# A nanobody against a bacterial fascin domain: reading the interface edit by edit

## The starting design and how it sits

The target is a fascin domain-containing protein from Photorhabdus, and the sequence here may be only one domain of it. The binder is a nanobody of 119 residues. Both chains are numbered sequentially from their first residue.

Target sequence: MGLPNITIALQADNNLYLSRVDLAGVQYIEAVKSAIDIYSRYKLIQLGTNKIALLADNGLYLSRITRTGGDYIEAAKSSIDVYSTFTVEDVM

Starting nanobody: QVQLVESGGGLVQAGGSLRLSCAASGSISNILAMGWYRQAPGKQRELVAAIIRGGNIVYADSVKGRFTISRDNAKNTVYLQMNSLKPGDTAVYYCNLIKRLRGDLEEYWGQGTQVTVSS

Folding the sequences together gives this model.
Amino acid sequence: MGLPNITIALQADNNLYLSRVDLAGVQYIEAVKSAIDIYSRYKLIQLGTNKIALLADNGLYLSRITRTGGDYIEAAKSSIDVYSTFTVEDVM
Amino acid sequence: QVQLVESGGGLVQAGGSLRLSCAASGSISNILAMGWYRQAPGKQRELVAAIIRGGNIVYADSVKGRFTISRDNAKNTVYLQMNSLKPGDTAVYYCNLIKRLRGDLEEYWGQGTQVTVSS
Repeated sequence: MGLPNITIALQADNNLYLSRVDLAGVQYIEAVKSAIDIYSRYKLIQLGTNKIALLADNGLYLSRITRTGGDYIEAAKSSIDVYSTFTVEDVM
Repeated sequence: QVQLVESGGGLVQAGGSLRLSCAASGSISNILAMGWYRQAPGKQRELVAAIIRGGNIVYADSVKGRFTISRDNAKNTVYLQMNSLKPGDTAVYYCNLIKRLRGDLEEYWGQGTQVTVSS
């Protein structure tokens, strides 16, 4: 039995929501929005027992992308791969 | 508040060079990106080049190899070195700055500087 298809927002420790931000055509995910809008909503895709993907408003999956300066999360993949698969851990 | 002042535009023959400057002043902390866009008559404004936080640089395909963006952090100034100019580079060039403000983003534009490339 899988999780229902739901839309979520993710609030970081600074009380700001993770949001898609277009910086010169690159679709970064930044903890910058004080209110939920279309750029801070993600469709939760269940992939397995504790594996998920997150689909952004632009129709692309959140993925780890390596760029100058480090590894970033971007709304960049049209299909799910290892870089767009996240593990959910119960840390309670 | 941020003010952006562009300079360096003008008329140049095809094959020539120009260097644009954009000086930022005011409340300039938390900059996420600085760069250049251009708009020709009847066309949408398009990215030319940008420097993103962390040092990632983006160029439009049409200018790669001919244009170089750079930044002088001490002067809060971004430069666009434009070489091998073509008539198709004719446009108004705008400086753009995106910064983080608590709870949102702010985007600022300069007044624009005309670049005209004659054949």

All structures and all effects on binding described here come from computed predictions; none has been measured at the bench.

In the predicted complex, the nanobody covers a mostly nonpolar strip of the target running from Leu16 through Val21, Leu23, Ala24, Val26 and Tyr28 to Val32, with charged residues Glu30, Lys33 and Arg67 around it. Binder residues Leu32 (CDR1), Ile52 (CDR2) and Ile98 (CDR3) gather on target Leu23. Leu47 and Val58 rest on Ala24. Arg53 in CDR2 forms a salt bridge with Glu30 and lies against Tyr72, while Asn56 hydrogen-bonds to Tyr28 and contacts Arg67. CDR3 runs beside the target's Val32 and Ser34, held largely by backbone hydrogen bonds from Gly103 and Asp104. Arg100 lies on Val32 and its side chain bonds to the backbone of Ala31.

## CDR3 beside Val21

The first step makes one edit near the end of CDR3, Leu105Ile. Provided Ile105 is present, the binder's hold on the target is predicted to tighten, and the edit is carried forward. Leu105 touches only the target's Val21; Ile105 reaches both Val21 and Val32. Arg100 loses its bond to the Ala31 backbone in the same model. The wider nonpolar contact probably outweighs that loss.

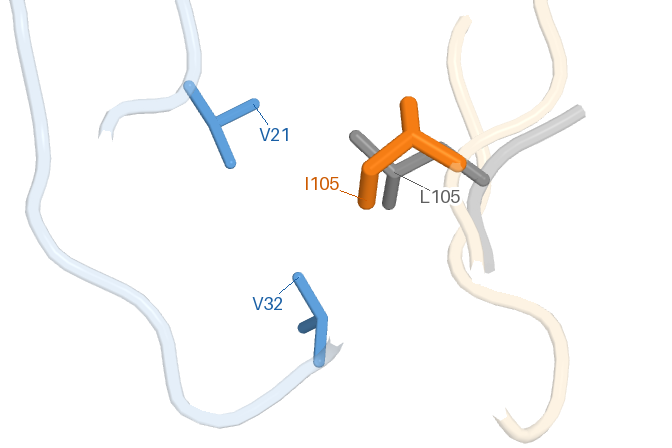
Close-up of Leu105Ile with target residues Val21 and Val32; the old side chain is gray, the new one orange and the target blue. In every panel, a dashed line is a polar contact in that particular model; the text counts only contacts that most of the models share.

## CDR1 and CDR2 around Leu23, Glu30 and Tyr72

The next step pairs Leu32Trp in CDR1 with Arg53Lys in CDR2. In comparison to the working design, the binder carrying Leu32Trp/Arg53Lys shows a large predicted loss of affinity, so neither edit is kept. Leu32 had covered target Leu23, and Arg53 had paired with Glu30 and touched Tyr72. The model does not settle on a placement for the variant, so there are no new contacts to compare. Lysine keeps the positive charge, whereas tryptophan is far bulkier than leucine and may not fit, but the two effects cannot be separated.

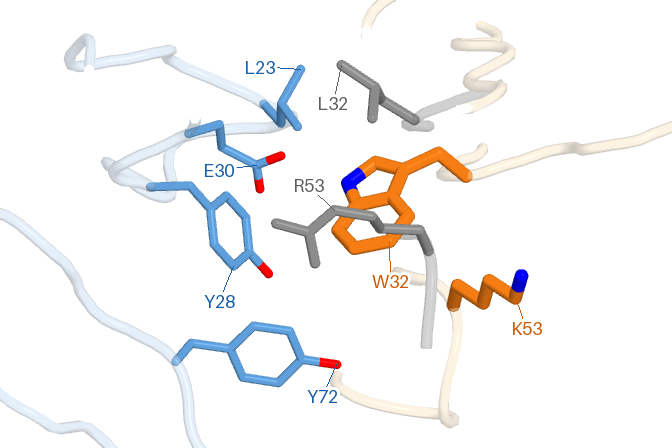
Close-up of Leu32Trp/Arg53Lys with target residues Leu23, Tyr28, Glu30 and Tyr72.

The following step combines Gly54Ser, at the tip of CDR2, with Asp104Ser in CDR3. Predicted affinity, with the working design as reference, decreases, and the working design stands. Residue 54 lightly touches the target's Thr68, Gly69 and Tyr72 both before and after. Residue 104 keeps its backbone pairing with Val32, and the side chain of Arg102 even gains a hydrogen bond to the backbone of Asn14. These contacts do not explain the decline, and the pair leaves open which edit matters.

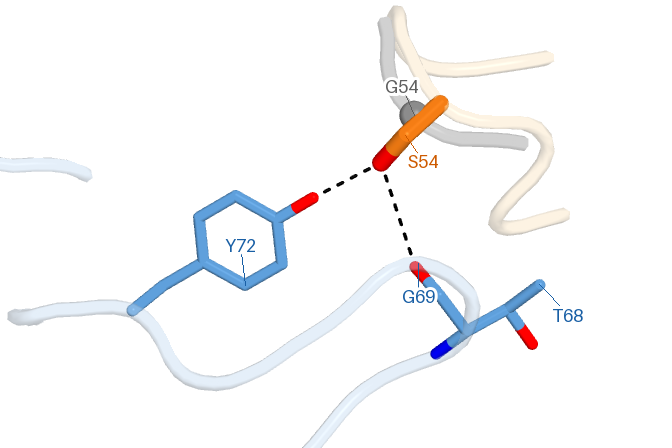
Close-up of Gly54Ser with target residues Thr68, Gly69 and Tyr72.

## The CDR3 loop along Val32 and Ser34

Arg100Tyr/Leu101Ser changes two neighbors in CDR3. With both edits present, the binder is predicted to hold the target more tightly, and both join the working design. Residue 100 lies on the target's Val32 as arginine and still does as tyrosine; residue 101 has no lasting contact in either form. An uncharged aromatic ring may simply suit nonpolar Val32 better than a charged chain does, though the serine could contribute as well.

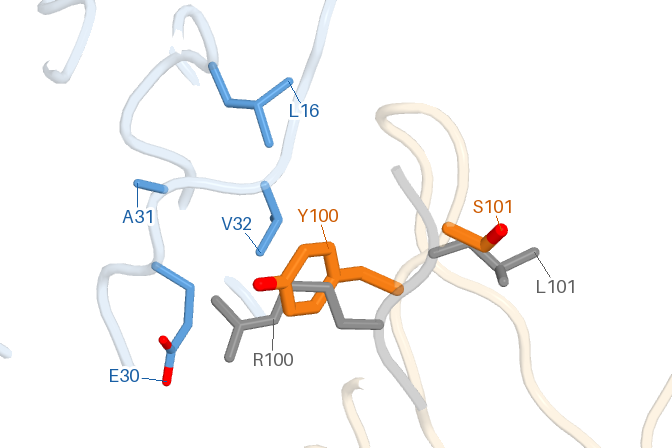
Close-up of Arg100Tyr/Leu101Ser with target residues Leu16, Glu30, Ala31 and Val32.

Asp104Lys is tried alone and reverses the charge at that CDR3 position. Compared with the working design, this binder shows essentially no change in predicted affinity, and the edit is not adopted. Asp104 had paired backbone to backbone with the target's Val32; Lys104 only grazes it. Ile52 also lets go of Val26, while the backbone of Arg53 gains a hydrogen bond to Tyr72. That gain may offset the losses.

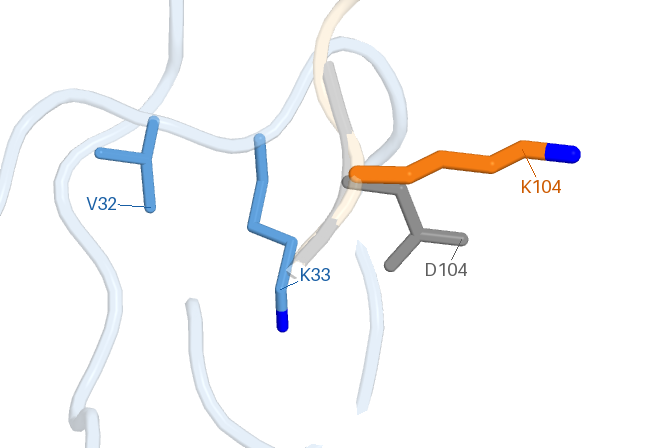
Close-up of Asp104Lys with target residues Val32 and Lys33.

Gly103Arg, also alone, puts a long charged side chain where there was none. The expected affinity falls relative to the working design, so Gly103 stays. The glycine pairs backbone to backbone with the target's Ser34; with arginine, the binder's backbone still bonds to Ser34, but that pairing is gone. Arg53 gains contacts with Leu23 and Tyr28, and Asn56 exchanges its bond to Tyr28 for one to the backbone of Thr68. The likeliest reason for the decline is that the arginine's bulk disturbs the close approach of the two backbones.

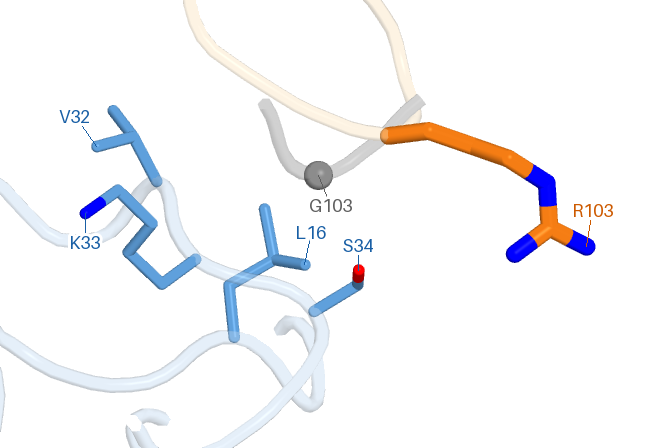
Close-up of Gly103Arg with target residues Leu16, Val32, Lys33 and Ser34.

## Positions at the margin, and residues 100 and 103 together

Ile57Thr/Ser101Asp/Glu106Pro edits one CDR2 position and two in CDR3. Provided all three are present, the binder's hold is predicted to loosen, and none is kept. No edited residue has a lasting contact with the target before or after. Elsewhere, Ile105 gains contact with Lys33 and Ile52 loses Val26. This small exchange does not account for the result, and no single edit can be blamed.

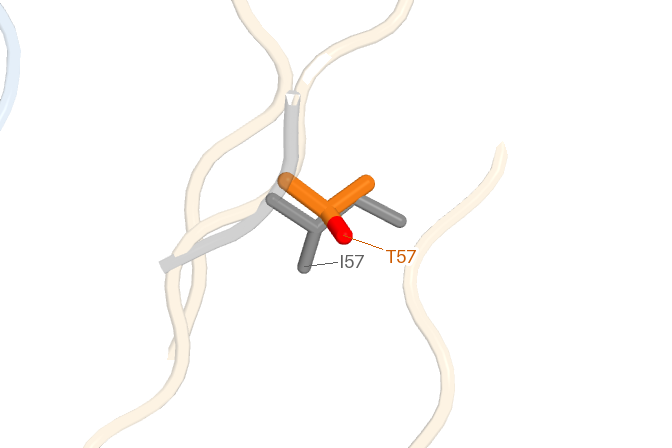
Close-up of Ile57Thr, where no target residue is close enough to be drawn.

Tyr100Trp/Gly103Ser returns to the middle of CDR3. In comparison to the working design, the binder carrying both shows a predicted loss of affinity, and it is set aside. Trp100 keeps Val32 and adds the target's Leu16, so the larger ring does gain contact. Ser103, however, gives up the backbone pairing with Ser34 for a single backbone hydrogen bond, the same exchange seen with Gly103Arg. Arg53 picks up Leu23 and Tyr28, but Asn56 loses its bond to Tyr28. A side chain at 103 may again be the cost, although tryptophan could share it.

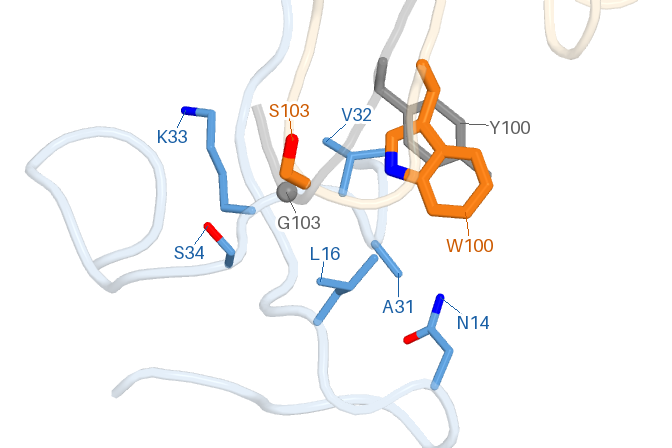
Close-up of Tyr100Trp/Gly103Ser with target residues Asn14, Leu16, Ala31, Val32, Lys33 and Ser34.

## The nonpolar floor at Leu23 and Ala24, and the Arg67 edge

Ala33Leu/Asn56Met/Asp104Gly touches all three CDRs. Predicted affinity, measured against the working design, increases, and the three edits are carried forward together. Ala33 reaches only the target's Leu23, while Leu33 covers Leu23 and Ala24. Met56 gives up the hydrogen bond to Tyr28 but keeps Arg67 and adds Thr68. Gly104 loses the backbone pairing with Val32, and Gly103 now makes a single backbone hydrogen bond to Ser34. Arg53 gains Leu23 and Tyr28. The added nonpolar surface of leucine and methionine plausibly pays for the lost hydrogen bonds, but the edits are not separated.

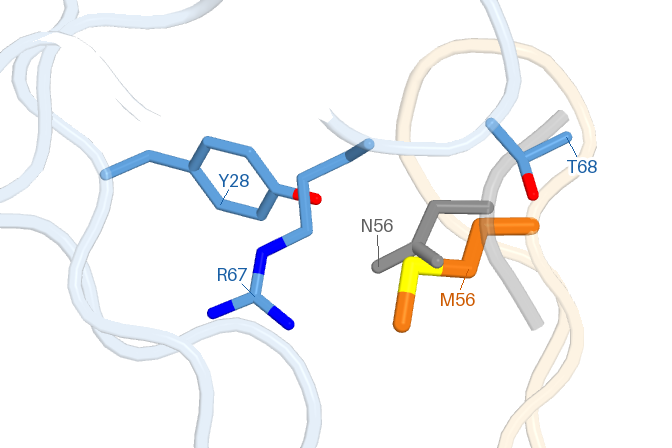
Close-up of Asn56Met with target residues Tyr28, Arg67 and Thr68.

Arg53Ile/Gly103Leu/Ile105Phe then replaces three contact residues with nonpolar ones. With these edits in place, the binder's predicted hold on the target stays about the same, and the working design is left as it was. Ile53 loses the salt bridge and all contact with Glu30 but keeps Leu23, Tyr28 and Tyr72. Leu103 retains the backbone hydrogen bond to Ser34, and Phe105 makes the same contacts as Ile105: Val21, Val32 and Lys33, plus backbone pairing with Val32. Ile52 loses Val26. In this combination, losing the salt bridge carries no visible net penalty, perhaps because isoleucine suits the nonpolar neighbors.

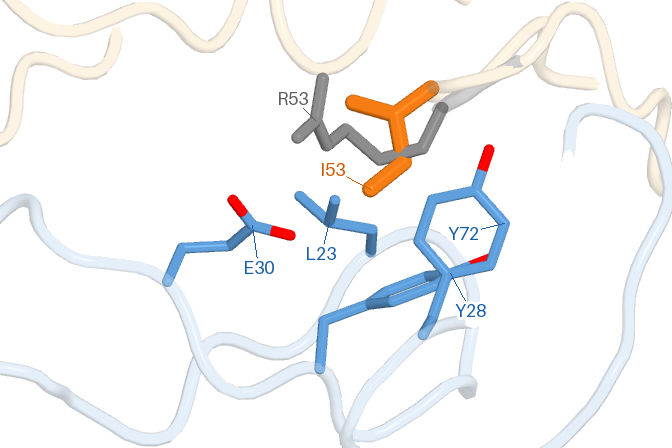
Close-up of Arg53Ile with target residues Leu23, Tyr28, Glu30 and Tyr72.

## The crowded turn of CDR3

Ser101Tyr is a single edit beside Tyr100. Against the working design, this binder shows a large predicted loss of affinity, and Ser101 is retained. The serine only brushes the target's Leu16, and the tyrosine finds no lasting contact at all. The damage appears nearby: Gly103 loses its hydrogen bond to Ser34, and Ile105 loses both its backbone pairing with Val32 and its contact with Lys33. A bulky ring here probably disturbs how the loop lies.

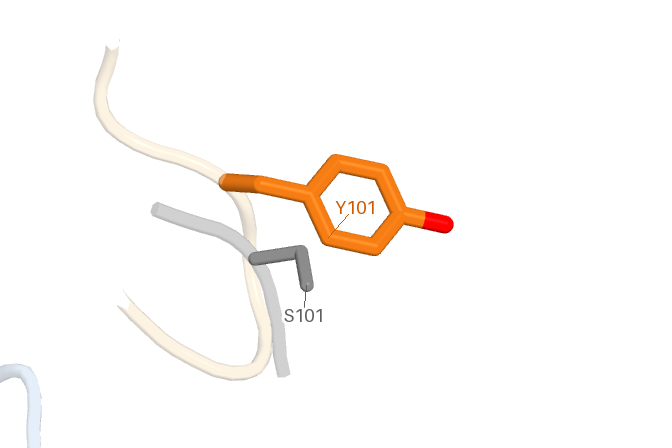
Close-up of Ser101Tyr, where no target residue is close enough to be drawn.

## Polarity and charge across the three loops

Leu32Asn/Met56Lys/Glu107Tyr spans CDR1, CDR2 and the end of CDR3. Modelled affinity drops sharply from that of the working design, and all three are dropped. Asn32 barely meets the target's Leu23, which Leu32 had covered. Lys56 sits near Arg67, placing two positive charges together where methionine had touched Arg67 and Thr68. Residue 107 makes no lasting contact either way. Arg53 loses its packing against Leu23 and Glu30, and Gly103 loses its bond to Ser34, while Tyr100 gains contact with Glu30. Charge repulsion at Arg67 is a likely contributor, though not an isolated one.

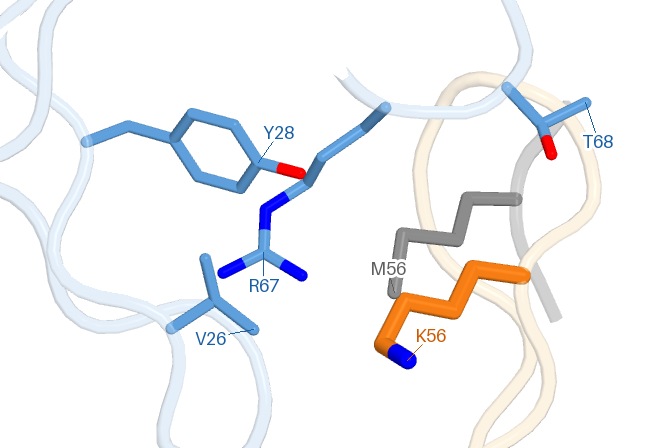
Close-up of Met56Lys with target residues Val26, Tyr28, Arg67 and Thr68.

Ala50Trp/Arg53Lys/Gly54Tyr places two large aromatics in CDR2. Provided these edits are present, the binder's hold is predicted to loosen greatly, so CDR2 stays unchanged. Ala50 lightly touches the target's Ala24, Gly54 lightly touches Thr68, Gly69 and Tyr72, and Arg53 holds Glu30 and its neighbors. The model offers no reliable placement for the variant. Crowding by the two rings is a reasonable suspicion, but the lysine is not cleared.

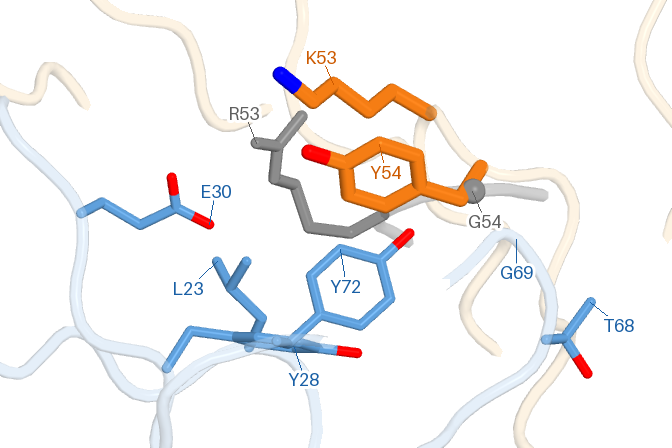
Close-up of Arg53Lys/Gly54Tyr, with the variant laid onto the earlier design's pose, beside target residues Leu23, Tyr28, Glu30, Thr68, Gly69 and Tyr72.

Leu32Ser/Leu33Ile/Gly55Asn edits two CDR1 residues and one in CDR2. In comparison to the working design, the binder carrying them shows a large predicted loss of affinity, and they are rejected. Leu32 and Leu33 together cover target Leu23, with Leu33 also on Ala24; Gly55 slightly touches Thr68. Once more the variant has no dependable modelled position. Small, polar serine is a poor match for Leu23, which may be part of the reason.

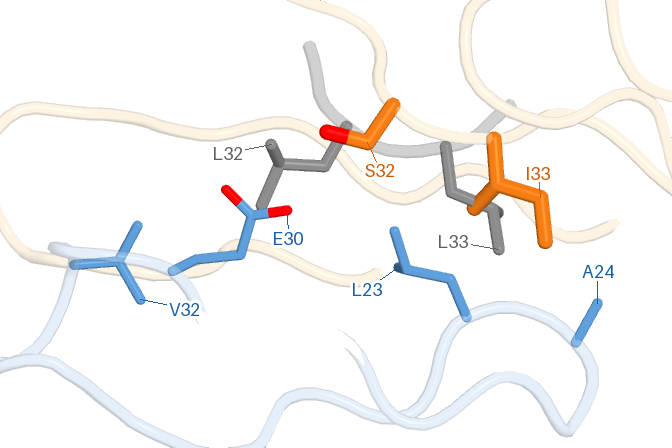
Close-up of Leu32Ser/Leu33Ile with target residues Leu23, Ala24, Glu30 and Val32.

Tyr100Glu tests residue 100 alone. Expected affinity, with the working design as reference, decreases strongly, and Tyr100 stays. Glu100 still lies on the target's Val32 but now sits close to Glu30, and repulsion between the two negative charges is the probable cause. Other contacts go too: Met56 with Thr68, the Gly103 bond to Ser34, and the Ile105 backbone pairing with Val32.

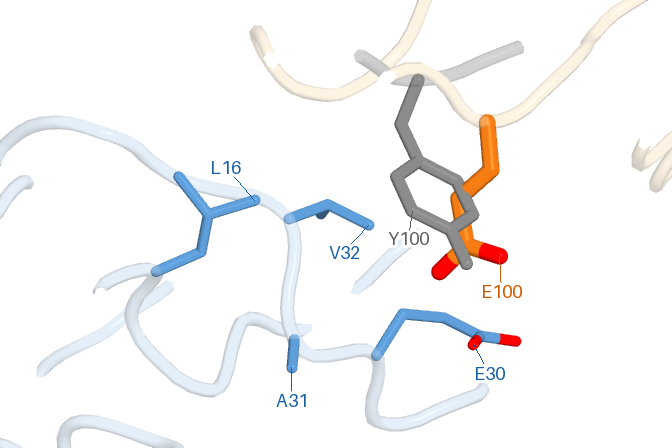
Close-up of Tyr100Glu with target residues Leu16, Glu30, Ala31 and Val32.

Leu33Thr/Met56Val/Tyr100Asn trims one contact residue in each CDR. With all three present, the binder's hold is predicted to weaken greatly, and the working design is unchanged. The originals cover Leu23 and Ala24, Arg67 and Thr68, and Val32 respectively. The model gives no trustworthy pose for the replacements. All three are smaller, so lost contact surface may explain the fall, without showing which edit weighs most.

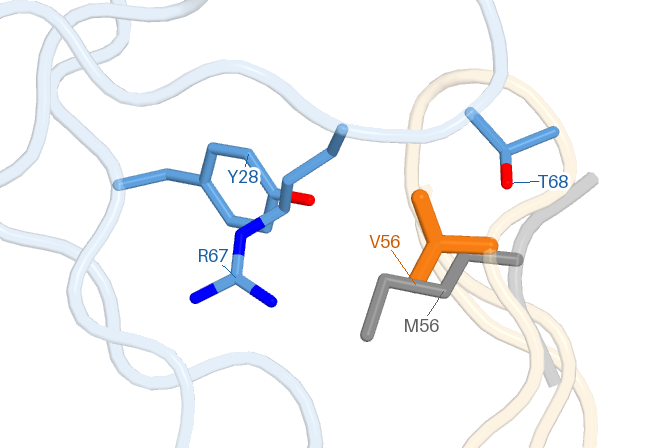
Close-up of Met56Val with target residues Tyr28, Arg67 and Thr68.

Leu33Phe/Ile98Tyr/Arg102Thr edits the nonpolar floor and the CDR3 turn. Against the working design, this binder shows a predicted loss of affinity, and it is not adopted. Phe33 keeps both Leu23 and Ala24, and residue 102 grazes Leu16 before and after. The clearest change is at 98, where isoleucine rests firmly on target Leu23 and tyrosine only skims it. Tyrosine's polar hydroxyl may be unwelcome there, but the edits came together.

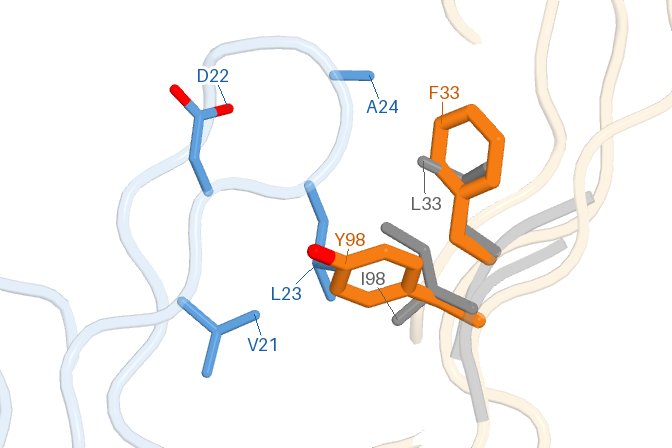
Close-up of Leu33Phe/Ile98Tyr with target residues Val21, Asp22, Leu23 and Ala24.

## What this target wants from a binder

The best design is the one formed by Ala33Leu/Asn56Met/Asp104Gly on top of Leu105Ile and Arg100Tyr/Leu101Ser. Its predicted affinity is far better than that of the starting nanobody, and its modelled interface is moderately confident.

Final nanobody: QVQLVESGGGLVQAGGSLRLSCAASGSISNILLMGWYRQAPGKQRELVAAIIRGGMIVYADSVKGRFTISRDNAKNTVYLQMNSLKPGDTAVYYCNLIKYSRGGIEEYWGQGTQVTVSS

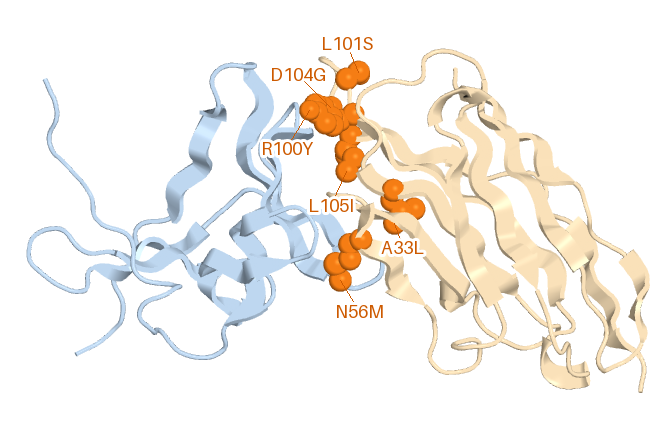
The whole final complex, with the target pale blue, the binder pale orange and the side chains that differ from the start shown as orange spheres.

The predictions favor a nonpolar binder surface over the target's Leu23 and Ala24. Leucine suits positions 32 and 33, and isoleucine suits 98; polar replacements there appeared only in weakened combinations. At 105, isoleucine outperforms leucine, and phenylalanine was tolerated alongside other edits.

At position 100, the predictions favor an uncharged aromatic against Val32. Tyrosine is the best choice seen, and glutamate, tested alone, is one to avoid near Glu30. At 56, methionine accompanies a gain, while lysine near Arg67 and the smaller valine accompany large losses.

Arg53 offers a salt bridge to Glu30, yet isoleucine held its own in one combination, so the charge looks useful rather than essential. Lysine there fell badly twice, each time beside bulky aromatic edits that confuse the verdict.

Small residues matter where the loops turn. Gly103 is best left alone while it pairs with Ser34, although leucine was tolerated in a combination made after that pairing had gone. Ser101 should not become tyrosine, and edits at Gly54 appeared only in weaker variants. Position 104 is more forgiving: lysine alone changed little, and glycine is part of the best design.